The target was a bacterial metal-binding protein of the YecH family, possibly a single domain of it, and the binder was an antibody Fv.

Target sequence: MSEDNKQIHGHAVMDMMIAADKPYSRETLRAEIIQRYGEDARFYTCSASDLDADELIDFLEAHGKFAGADSSFRVDPSKRCADDE

Starting Fv: VH: EVQLQESGPSLVKPSQTLSLTCSVTGDSVTSEAWSWIRKFPGNKLEYMGYIFSQGNIFYHPSLKSRISITRDTSKNQYYLQLNSVTTEDTATYYCARMDYMYWGQGTSVTVSS VL: DIVLTQSPATLSVTPGDSVSLSCRASQSVLNDLHWYQQKSHESPRLLIKYVSERLSGIPSRFSGSGSGTDFTLSINSVETEDFGMYFCQQSLILPMTFGGGTKLEIK

Here is the predicted structure of the unmutated complex.
């Protein structure tokens, strides 16, 4: 039985990146997600729940939420305002 | 245009299973996330659970031992089963798309002997 | 679970009055806070999403503000069709939760 009933909306990570106002690599993003929410944190979107940090990062990338190079990217603030898809 | 409609019994006896159907038109049950919500006497609203577009499910922790949410893509429907009901399960039950733009009309269910 | 506390529980007003409804969260919900109206014998209707984004077809007399833990729904010049229940709801952390509601009624 899963004791982890808390699933954090993926928008929280995008908001974190926007507030930090700095570029990320996948490694620095994963580290900050874990630092802020814990290694056991799980995330949800309209498509799925129970995503770990790596799976959430994959989701956000696949849905065009990042701008910039693979090693130095940001969230495009214009892509934050829509419902998570 | 997206429309949702709940169907099922209006009266269920204690200890029985409550089964409800949400029929969806104008959208695909697999392209969005869908939820069951109930409103108790006294106007308290509670999310019961969600089925996500990829098929995984989140249940409210207080219901986890007795709730089941499933879907049938060929009929474009999703379902609620609530086992071992008591009078405390008397409520109006709604289905809704998870962005909550679209709700069913609600179905009143009374649990009474 | 994140608890949303709405106040007042009941707000009695005359049409034309301007009112503010409060929603306070037990922990930050960032801007993932939404407002619903529910009239007697109807389903809830989403009015405002993400604190301040009014849905299409919602009159401009409805507005929302706040962030983090403290949120307000404002209705400028209440009309007779506005009476009913108002709920806030958070979507940051599952399970999503509703506030206990504020009943807006005629004085």
């Amino acid at each position: 039985m899963s004791e982890d009933n808390k699933q954090i909306h993926g928008h929280a990570v995008m908001d974190m990146m926007i507030a930090a106002d700095k570029p990320y690599s996948r490694e620095t993003l994963r580290a900050e997600i874990i630092q802020r929410y814990g290694e056991d944190a799980r995330f949800y979107t309209c498509s799925a729940s129970d995503l770990d940090a790596d799976e959430l990062i994959d989701f956000l990338e696949a849905h065009g939420k990042f701008a910039g190079a693979d090693s130095s990217f940001r969230v495009d603030p214009s892509k934050r305002c829509a419902d998570d898809e | 245009e997206v429309q949702l409609q709940e169907s099922g019994p209006s009266l269920v006896k204690p200890s029985q299973t409550l089964s409800l159907t949400c029929s969806v038109t104008g959208d695909s049950v697999t392209s969005e996330a869908w939820s069951w919500i109930r409103k108790f006497p006294g106007n308290k609203l509670e999310y019961m659970g969600y089925i996500f577009s990829q098929g995984n499910i989140f249940y409210h922790p207080s219901l986890k031992s007795r709730i089941s949410i499933t879907r049938d893509t060929s009929k474009n429907q999703y379902y609620l089963q609530l086992n071992s009901v008591t009078t405390e399960d008397t409520a109006t039950y709604y289905c809704a798309r998870m962005d909550y733009m679209y709700w069913g009309q609600g179905t009143s269910v009374t649990v009474s002997s | 679970d994140i608890v949303l506390t709405q106040s007042p529980a009941t707000l009695s007003v005359t049409p034309g009055d301007s009112v503010s409804l409060s929603c306070r969260a037990s922990q930050s919900v960032l801007n993932d806070l939404h407002w619903y109206q529910q009239k007697s014998h109807e389903s809830p209707r989403l009015l405002i999403k993400y604190v301040s984004e009014r849905l299409s077809g919602i009159p401009s007399r409805f507005s929302g503000s706040g962030s983090g833990t403290d949120f307000t729904l404002s209705i400028n010049s209440v009309e007779t069709e506005d009476f009913g229940m108002y709920f806030c709801q958070q979507s940051l952390i599952l399970p999503m939760t509703f506030g206990g509601g504020t009943k807006l009624e005629i004085k």

Residues are numbered sequentially along each chain, not by an antibody scheme. The target's site combined an N-terminal stretch from Asn5 to Asp15, the segment from Tyr44 to Ser49, and a loop bearing Arg80 and Cys81. All structures and binding outcomes here were computed, and none was checked by experiment. Each mutant was built on and compared with the best design so far, the incumbent.

## Mutant 1

Light-chain Leu94→Glu replaced a CDR-L3 residue that lay against target Gln7 and Tyr44 and shared a backbone hydrogen bond with Gln7. The predicted loss was large. No reliable binding arrangement emerged, perhaps because a carboxylate is a poor substitute for leucine against an aromatic ring.

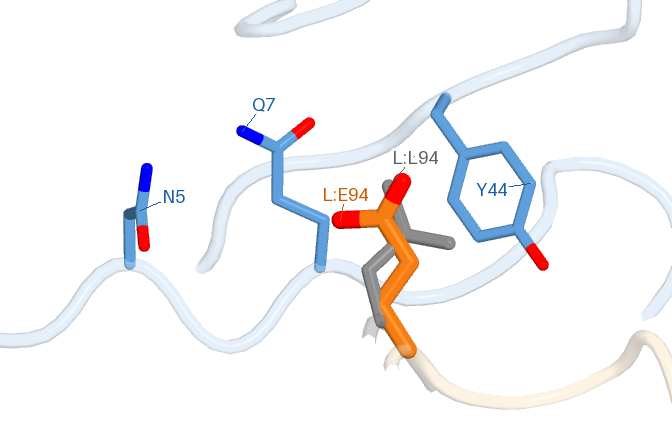
Light-chain Leu94→Glu near target Asn5, Gln7 and Tyr44, with the old side chain gray, the new one orange and target residues blue. These views use one predicted model apiece and draw its polar contacts as dashes; some don't hold up in repeat predictions, and the text doesn't count them.

## Mutant 2

Heavy-chain Asn56→Thr changed a CDR-H2 residue hydrogen-bonded to target Ser49, while light-chain Leu94→Gly removed the side chain touching Gln7 and Tyr44. The pair was predicted to impair binding severely, and the complex could not be placed with confidence. Losing leucine's nonpolar bulk was a plausible cause, though threonine may have contributed.

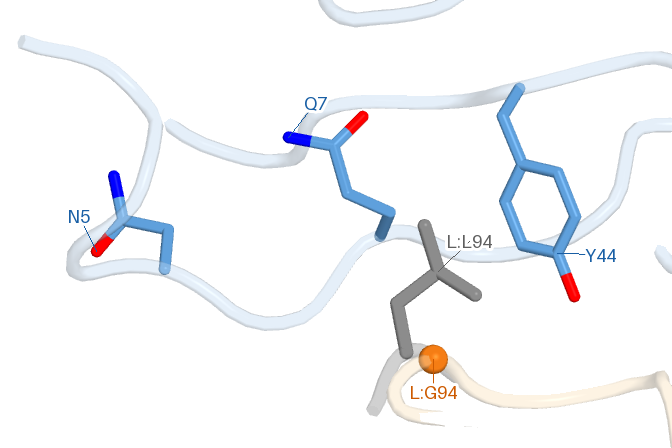
Light-chain Leu94→Gly near target Asn5, Gln7 and Tyr44.

## Mutant 3

Light-chain Tyr50→Leu exchanged the CDR-L2 ring resting on target His11. Predicted binding hardly moved. Leucine only grazed His11 and Arg80, suggesting that the ring was dispensable here. The starting design remained the incumbent.

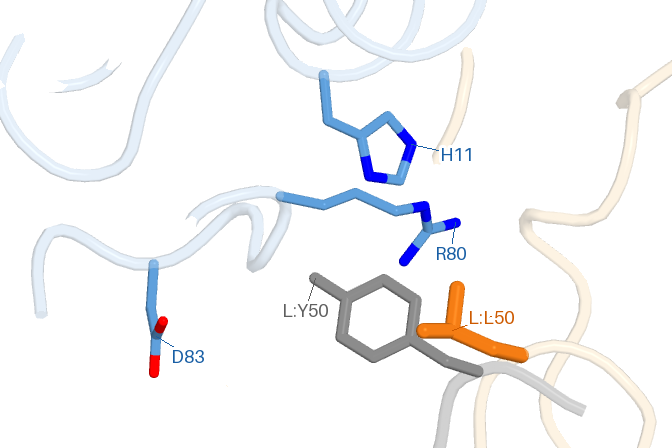
Light-chain Tyr50→Leu near target His11, Arg80 and Asp83.

## Mutant 4

Heavy-chain Ser53→Ala removed a hydroxyl in CDR-H2, where serine had hydrogen-bonded to the backbone of target Ser47. The modelled interaction got stronger, and the edit was kept. Alanine merely brushed Ser47, while heavy-chain Phe52 lost its packing with Thr45 and Gln54 its packing with Ser47. The contacts did not explain the gain.

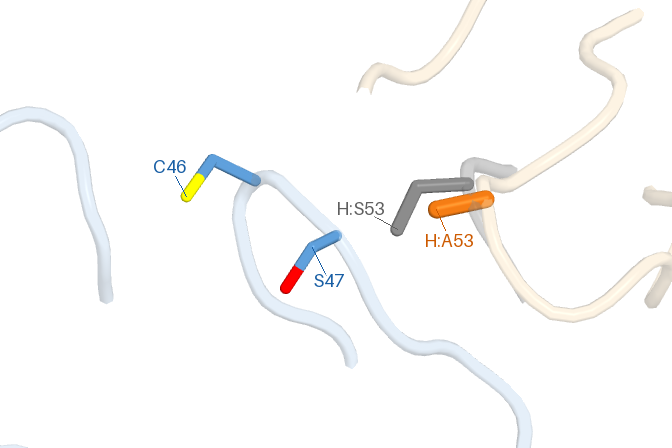
Heavy-chain Ser53→Ala beside target Cys46 and Ser47.

## Mutant 5

Heavy-chain Gln54→Asn shortened a residue lying against target Ala48. It came with light-chain Asn31→Arg, at a position faintly touching Arg80, and light-chain Arg54→Ser, which had no stable target contact. The combination was computed to be favorable and became the incumbent.

Asn54 retained the Ala48 contact and hydrogen-bonded to the backbones of Ser47 and Ser49. Arg31 brought a like charge near Arg80, and Ser54 stayed off the target. The shorter amide's fit was the likeliest benefit, but it was not isolated.

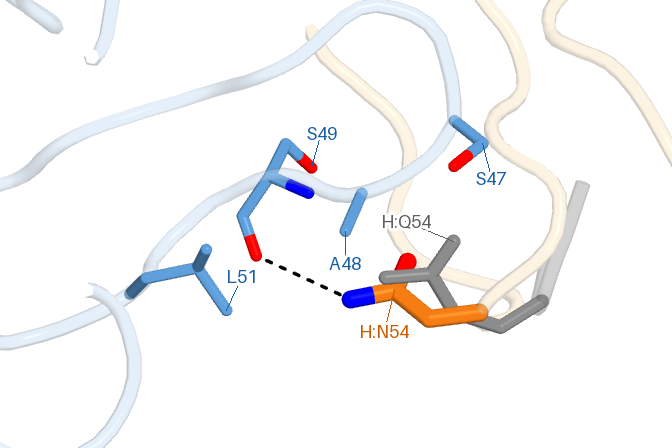
Heavy-chain Gln54→Asn near target Ser47, Ala48, Ser49 and Leu51.

## Mutant 6

Heavy-chain Ala53→Ser and Asn54→Gln restored the original residues along target Ser47 to Ser49. Light-chain Asp32→Asn neutralized a CDR-L1 residue that formed a salt bridge with Arg80 and both touched and hydrogen-bonded to His11. The predicted effect was strongly negative.

Asn32 kept only a faint touch on His11. Ser53 bonded to Cys46 through its backbone, and CDR-H2 gained packing there but lost hydrogen bonds to the Ser49 backbone. Removing the charge opposite Arg80 probably mattered, although the edits could not be separated.

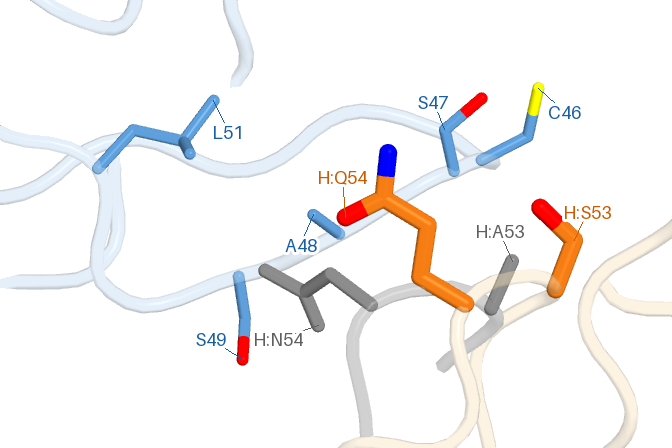
Heavy-chain Asn54→Gln and Ala53→Ser near target Cys46 to Ser49.

## Mutant 7

Heavy-chain Ala33→Ser added a hydroxyl where CDR-H1 grazed target Cys46, and light-chain Asp32→Glu lengthened the acid serving His11 and Arg80. Binding was predicted to stay about level, so neither was kept. Ser33 hydrogen-bonded to the Cys46 backbone. Glu32 preserved the aspartate's interactions but approached target Asp15, and that repulsion may have offset any benefit.

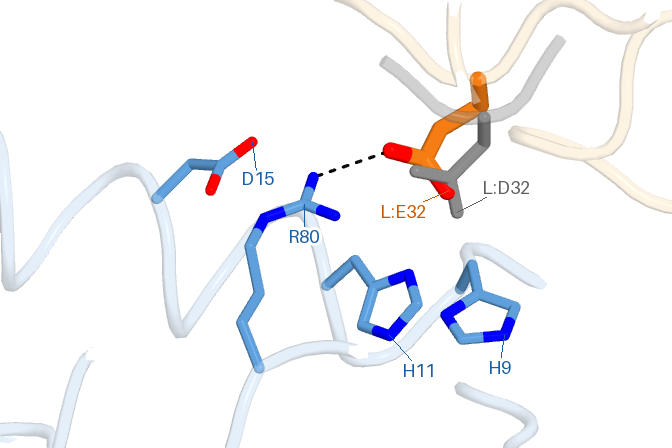
Light-chain Asp32→Glu among target His9, His11, Asp15 and Arg80.

## Mutant 8

Light-chain Ile93→Leu moved the branch point of a side chain touching target Lys6. The computed effect was neutral, and isoleucine stayed. Leucine leaned on Ile8 instead, apparently trading one nonpolar contact for a comparable one.

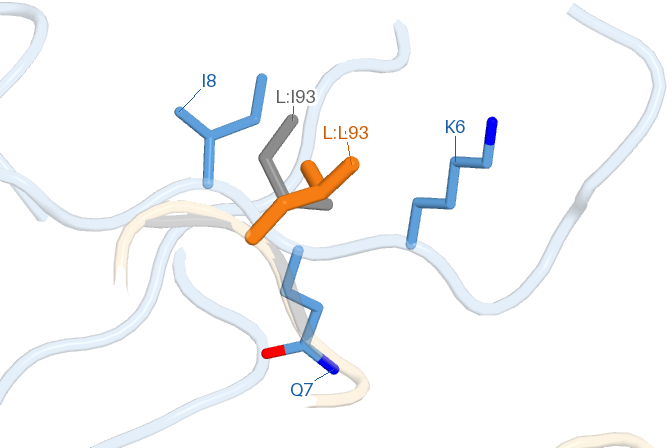
Light-chain Ile93→Leu beside target Lys6, Gln7 and Ile8.

## Mutant 9

Heavy-chain Phe52→Tyr altered the ring spanning target Tyr44 and Ser47 to Ser49. Heavy-chain Phe58→Ile replaced the ring against Asn5 and Gln7, and light-chain Leu30→Phe enlarged the residue against Ala12 and Asp15. The modelled interaction became much weaker.

Tyr52 lost Tyr44, Ile58 lost Asn5, and Phe30 lost Asp15. Light-chain Asp32 also let go of His11. These surfaces may depend on close shape matching, but no single edit could be blamed.

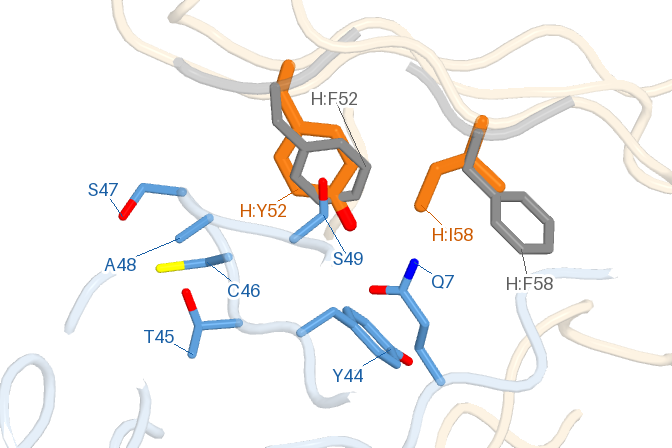
Heavy-chain Phe52→Tyr and Phe58→Ile near target Gln7 and Tyr44 to Ser49.

## Mutant 10

Light-chain Tyr50→Arg put a positive charge where the ring met target His11 and Cys81. This was predicted to impair binding. Arginine touched and hydrogen-bonded to His11, but the salt bridge from light-chain Asp32 to Arg80 disappeared. Since uncharged leucine had been tolerated, arginine may have repelled Arg80 or competed for the aspartate.

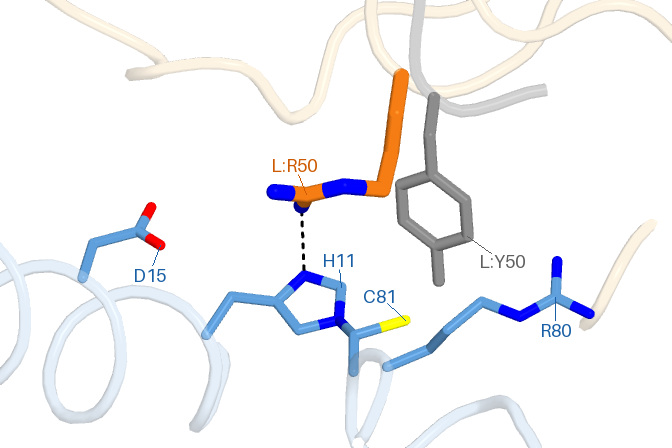
Light-chain Tyr50→Arg near target His11, Asp15, Arg80 and Cys81.

## Mutant 11

Heavy-chain Glu32→Asn changed a residue with no lasting target contact, heavy-chain Asn54→Asp charged the amide beside Ser47 to Ser49, and light-chain Arg31→Ser removed the like charge near Arg80. The result was a predicted loss.

Heavy-chain Asn32 skimmed Cys46, and light-chain Ser31 made no stable contact. Asp54, whose side chain cannot donate a hydrogen bond, lost the link to the Ser49 backbone. The light-chain Asp32 salt bridge also broke, and either loss could have contributed.

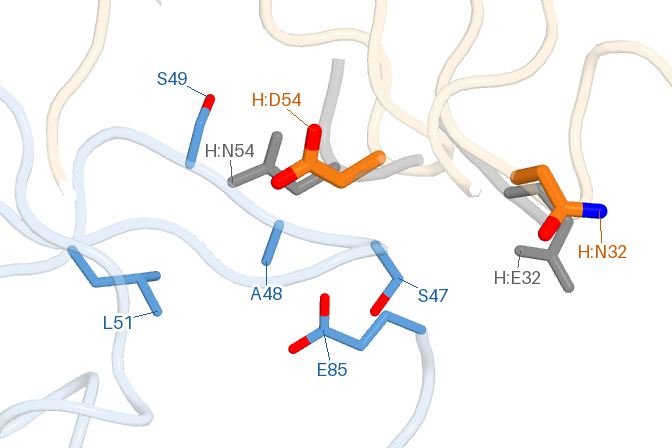
Heavy-chain Asn54→Asp and Glu32→Asn, with target Ser47 to Ser49, Leu51 and Glu85.

## Mutant 12

Heavy-chain Ala33→Ser, at the position grazing target Cys46, was paired with heavy-chain Asn56→Ser, where asparagine bonded to the Ser49 backbone. Together they were predicted to improve binding, and both were carried forward. Ser33 hydrogen-bonded to the Cys46 backbone, while Ser56 engaged both the backbone and side chain of Ser49. Small hydroxyls seemed to suit this polar edge, though their separate contributions were unknown.

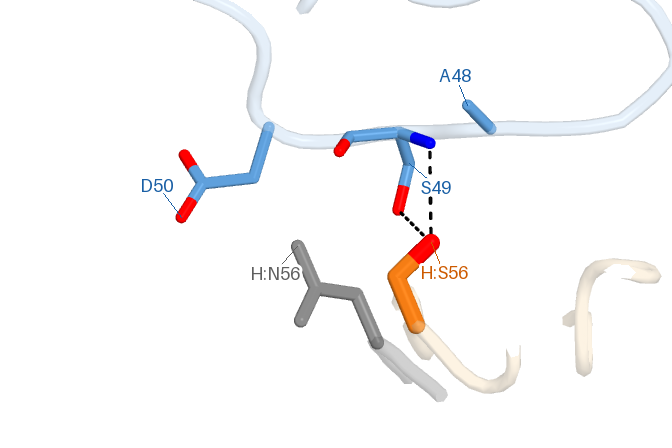
Heavy-chain Asn56→Ser beside target Ala48, Ser49 and Asp50.

## Mutant 13

Heavy-chain Phe52→Leu removed the ring over target Tyr44 and Ser47 to Ser49. Light-chain Tyr50→His changed the contact with His11 and Cys81, and light-chain Leu94→Arg the contact with Gln7 and Tyr44. The set was computed to be highly unfavorable, leaving no trustworthy docked structure. Disturbing two of Tyr44's nonpolar partners at once was a possible reason.

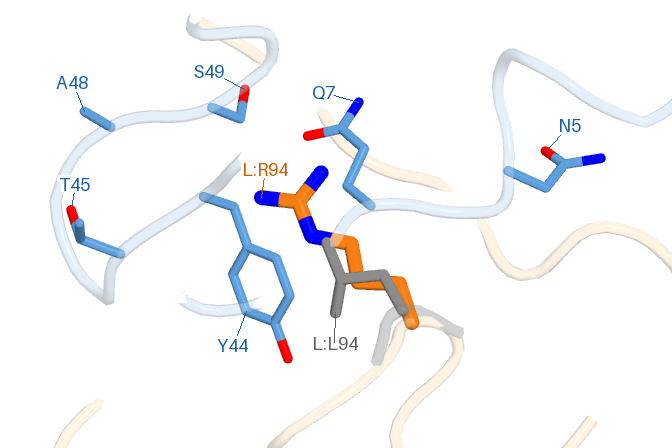
Light-chain Leu94→Arg near target Asn5, Gln7 and Tyr44.

## Mutant 14

Heavy-chain Asn54→Gln lengthened the residue at target Ser47 and Ala48, and light-chain Asp32→Asn neutralized the partner of His11 and Arg80. A large predicted loss followed. Gln54 kept the backbone bond but packed against Ser47 instead of Ala48. Asn32 lost the salt bridge and its hydrogen bond to His11, and light-chain Leu30 slipped off Asp15. Because earlier incumbents had carried Gln54, the missing acid was the stronger suspect.

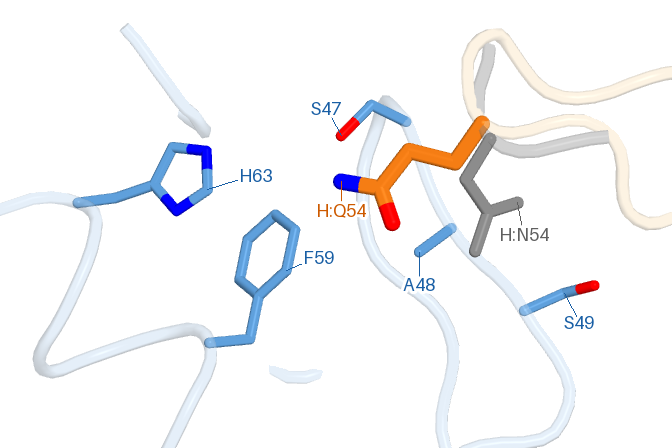
Heavy-chain Asn54→Gln near target Ser47, Ala48 and Ser49.

## Mutant 15

Light-chain Tyr50→Arg was tried on the newer incumbent, where tyrosine still touched target His11 and Cys81. The predicted effect was again negative. Arginine bonded to His11 while the bridge between light-chain Asp32 and Arg80 vanished, supporting the idea that the hydrogen bond did not repay the disrupted charge pair.

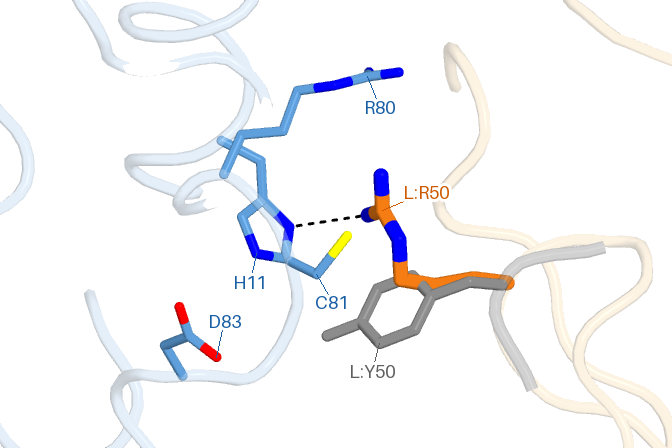
Light-chain Tyr50→Arg near target His11, Arg80, Cys81 and Asp83.

## Mutant 16

Heavy-chain Ala53→Ser returned the hydroxyl to a residue that lay against target Ser47 and shared a backbone hydrogen bond with it. Predicted binding was essentially unchanged, and alanine stayed. Serine made only slight contact with Ser47, and heavy-chain Met98 lost its contact with Tyr44. Alanine's earlier advantage therefore seemed to depend on the surrounding sequence.

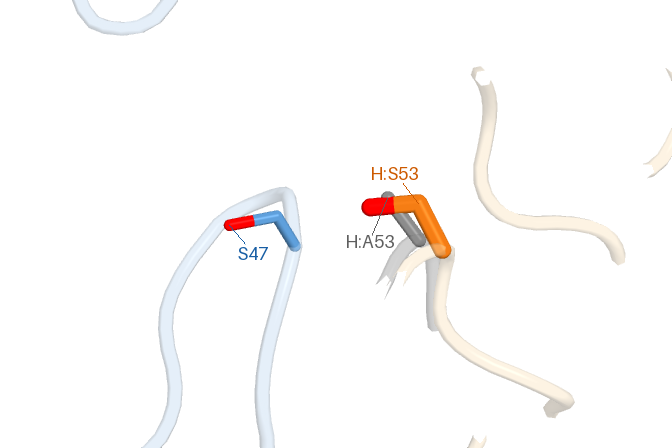
Heavy-chain Ala53→Ser beside target Ser47.

## The final design

Mutant 12 was the best overall, with a confidently modelled interface and a large predicted gain over the start. It carried heavy-chain Ser33, Ala53, Asn54 and Ser56, and light-chain Arg31 and Ser54.

Final Fv: VH: EVQLQESGPSLVKPSQTLSLTCSVTGDSVTSESWSWIRKFPGNKLEYMGYIFANGSIFYHPSLKSRISITRDTSKNQYYLQLNSVTTEDTATYYCARMDYMYWGQGTSVTVSS VL: DIVLTQSPATLSVTPGDSVSLSCRASQSVLRDLHWYQQKSHESPRLLIKYVSESLSGIPSRFSGSGSGTDFTLSINSVETEDFGMYFCQQSLILPMTFGGGTKLEIK

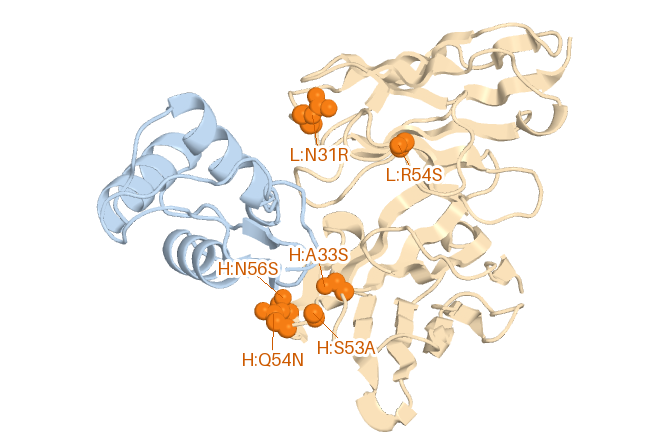
The final complex, with the target pale blue, the binder pale orange and side chains that differ from the start as orange spheres.

## What the target wants

The predictions favored nonpolar side chains around target Tyr44: heavy-chain Phe52 and Met98, and light-chain Leu94 and Met96. Every mutant replacing Leu94 with a charged residue or glycine lost its modelled fit. Light-chain residues 91, 92 and 94 added backbone hydrogen bonds to Tyr44, His9 and Gln7, while heavy-chain Phe58 and light-chain Leu30 supplied flanking packing.

Along target Cys46 to Ser49, the predictions preferred compact, uncharged heavy-chain residues: serine at 33 and 56, asparagine at 54, and alanine at 53, where serine could also serve.

At target His11 and Arg80, they favored an acid at light-chain 32, either aspartate or glutamate, beside an uncharged residue such as tyrosine or leucine at light-chain 50. They argued against neutralizing that acid or placing arginine at 50, since every mutant seen to lose the Arg80 salt bridge was predicted to bind more weakly.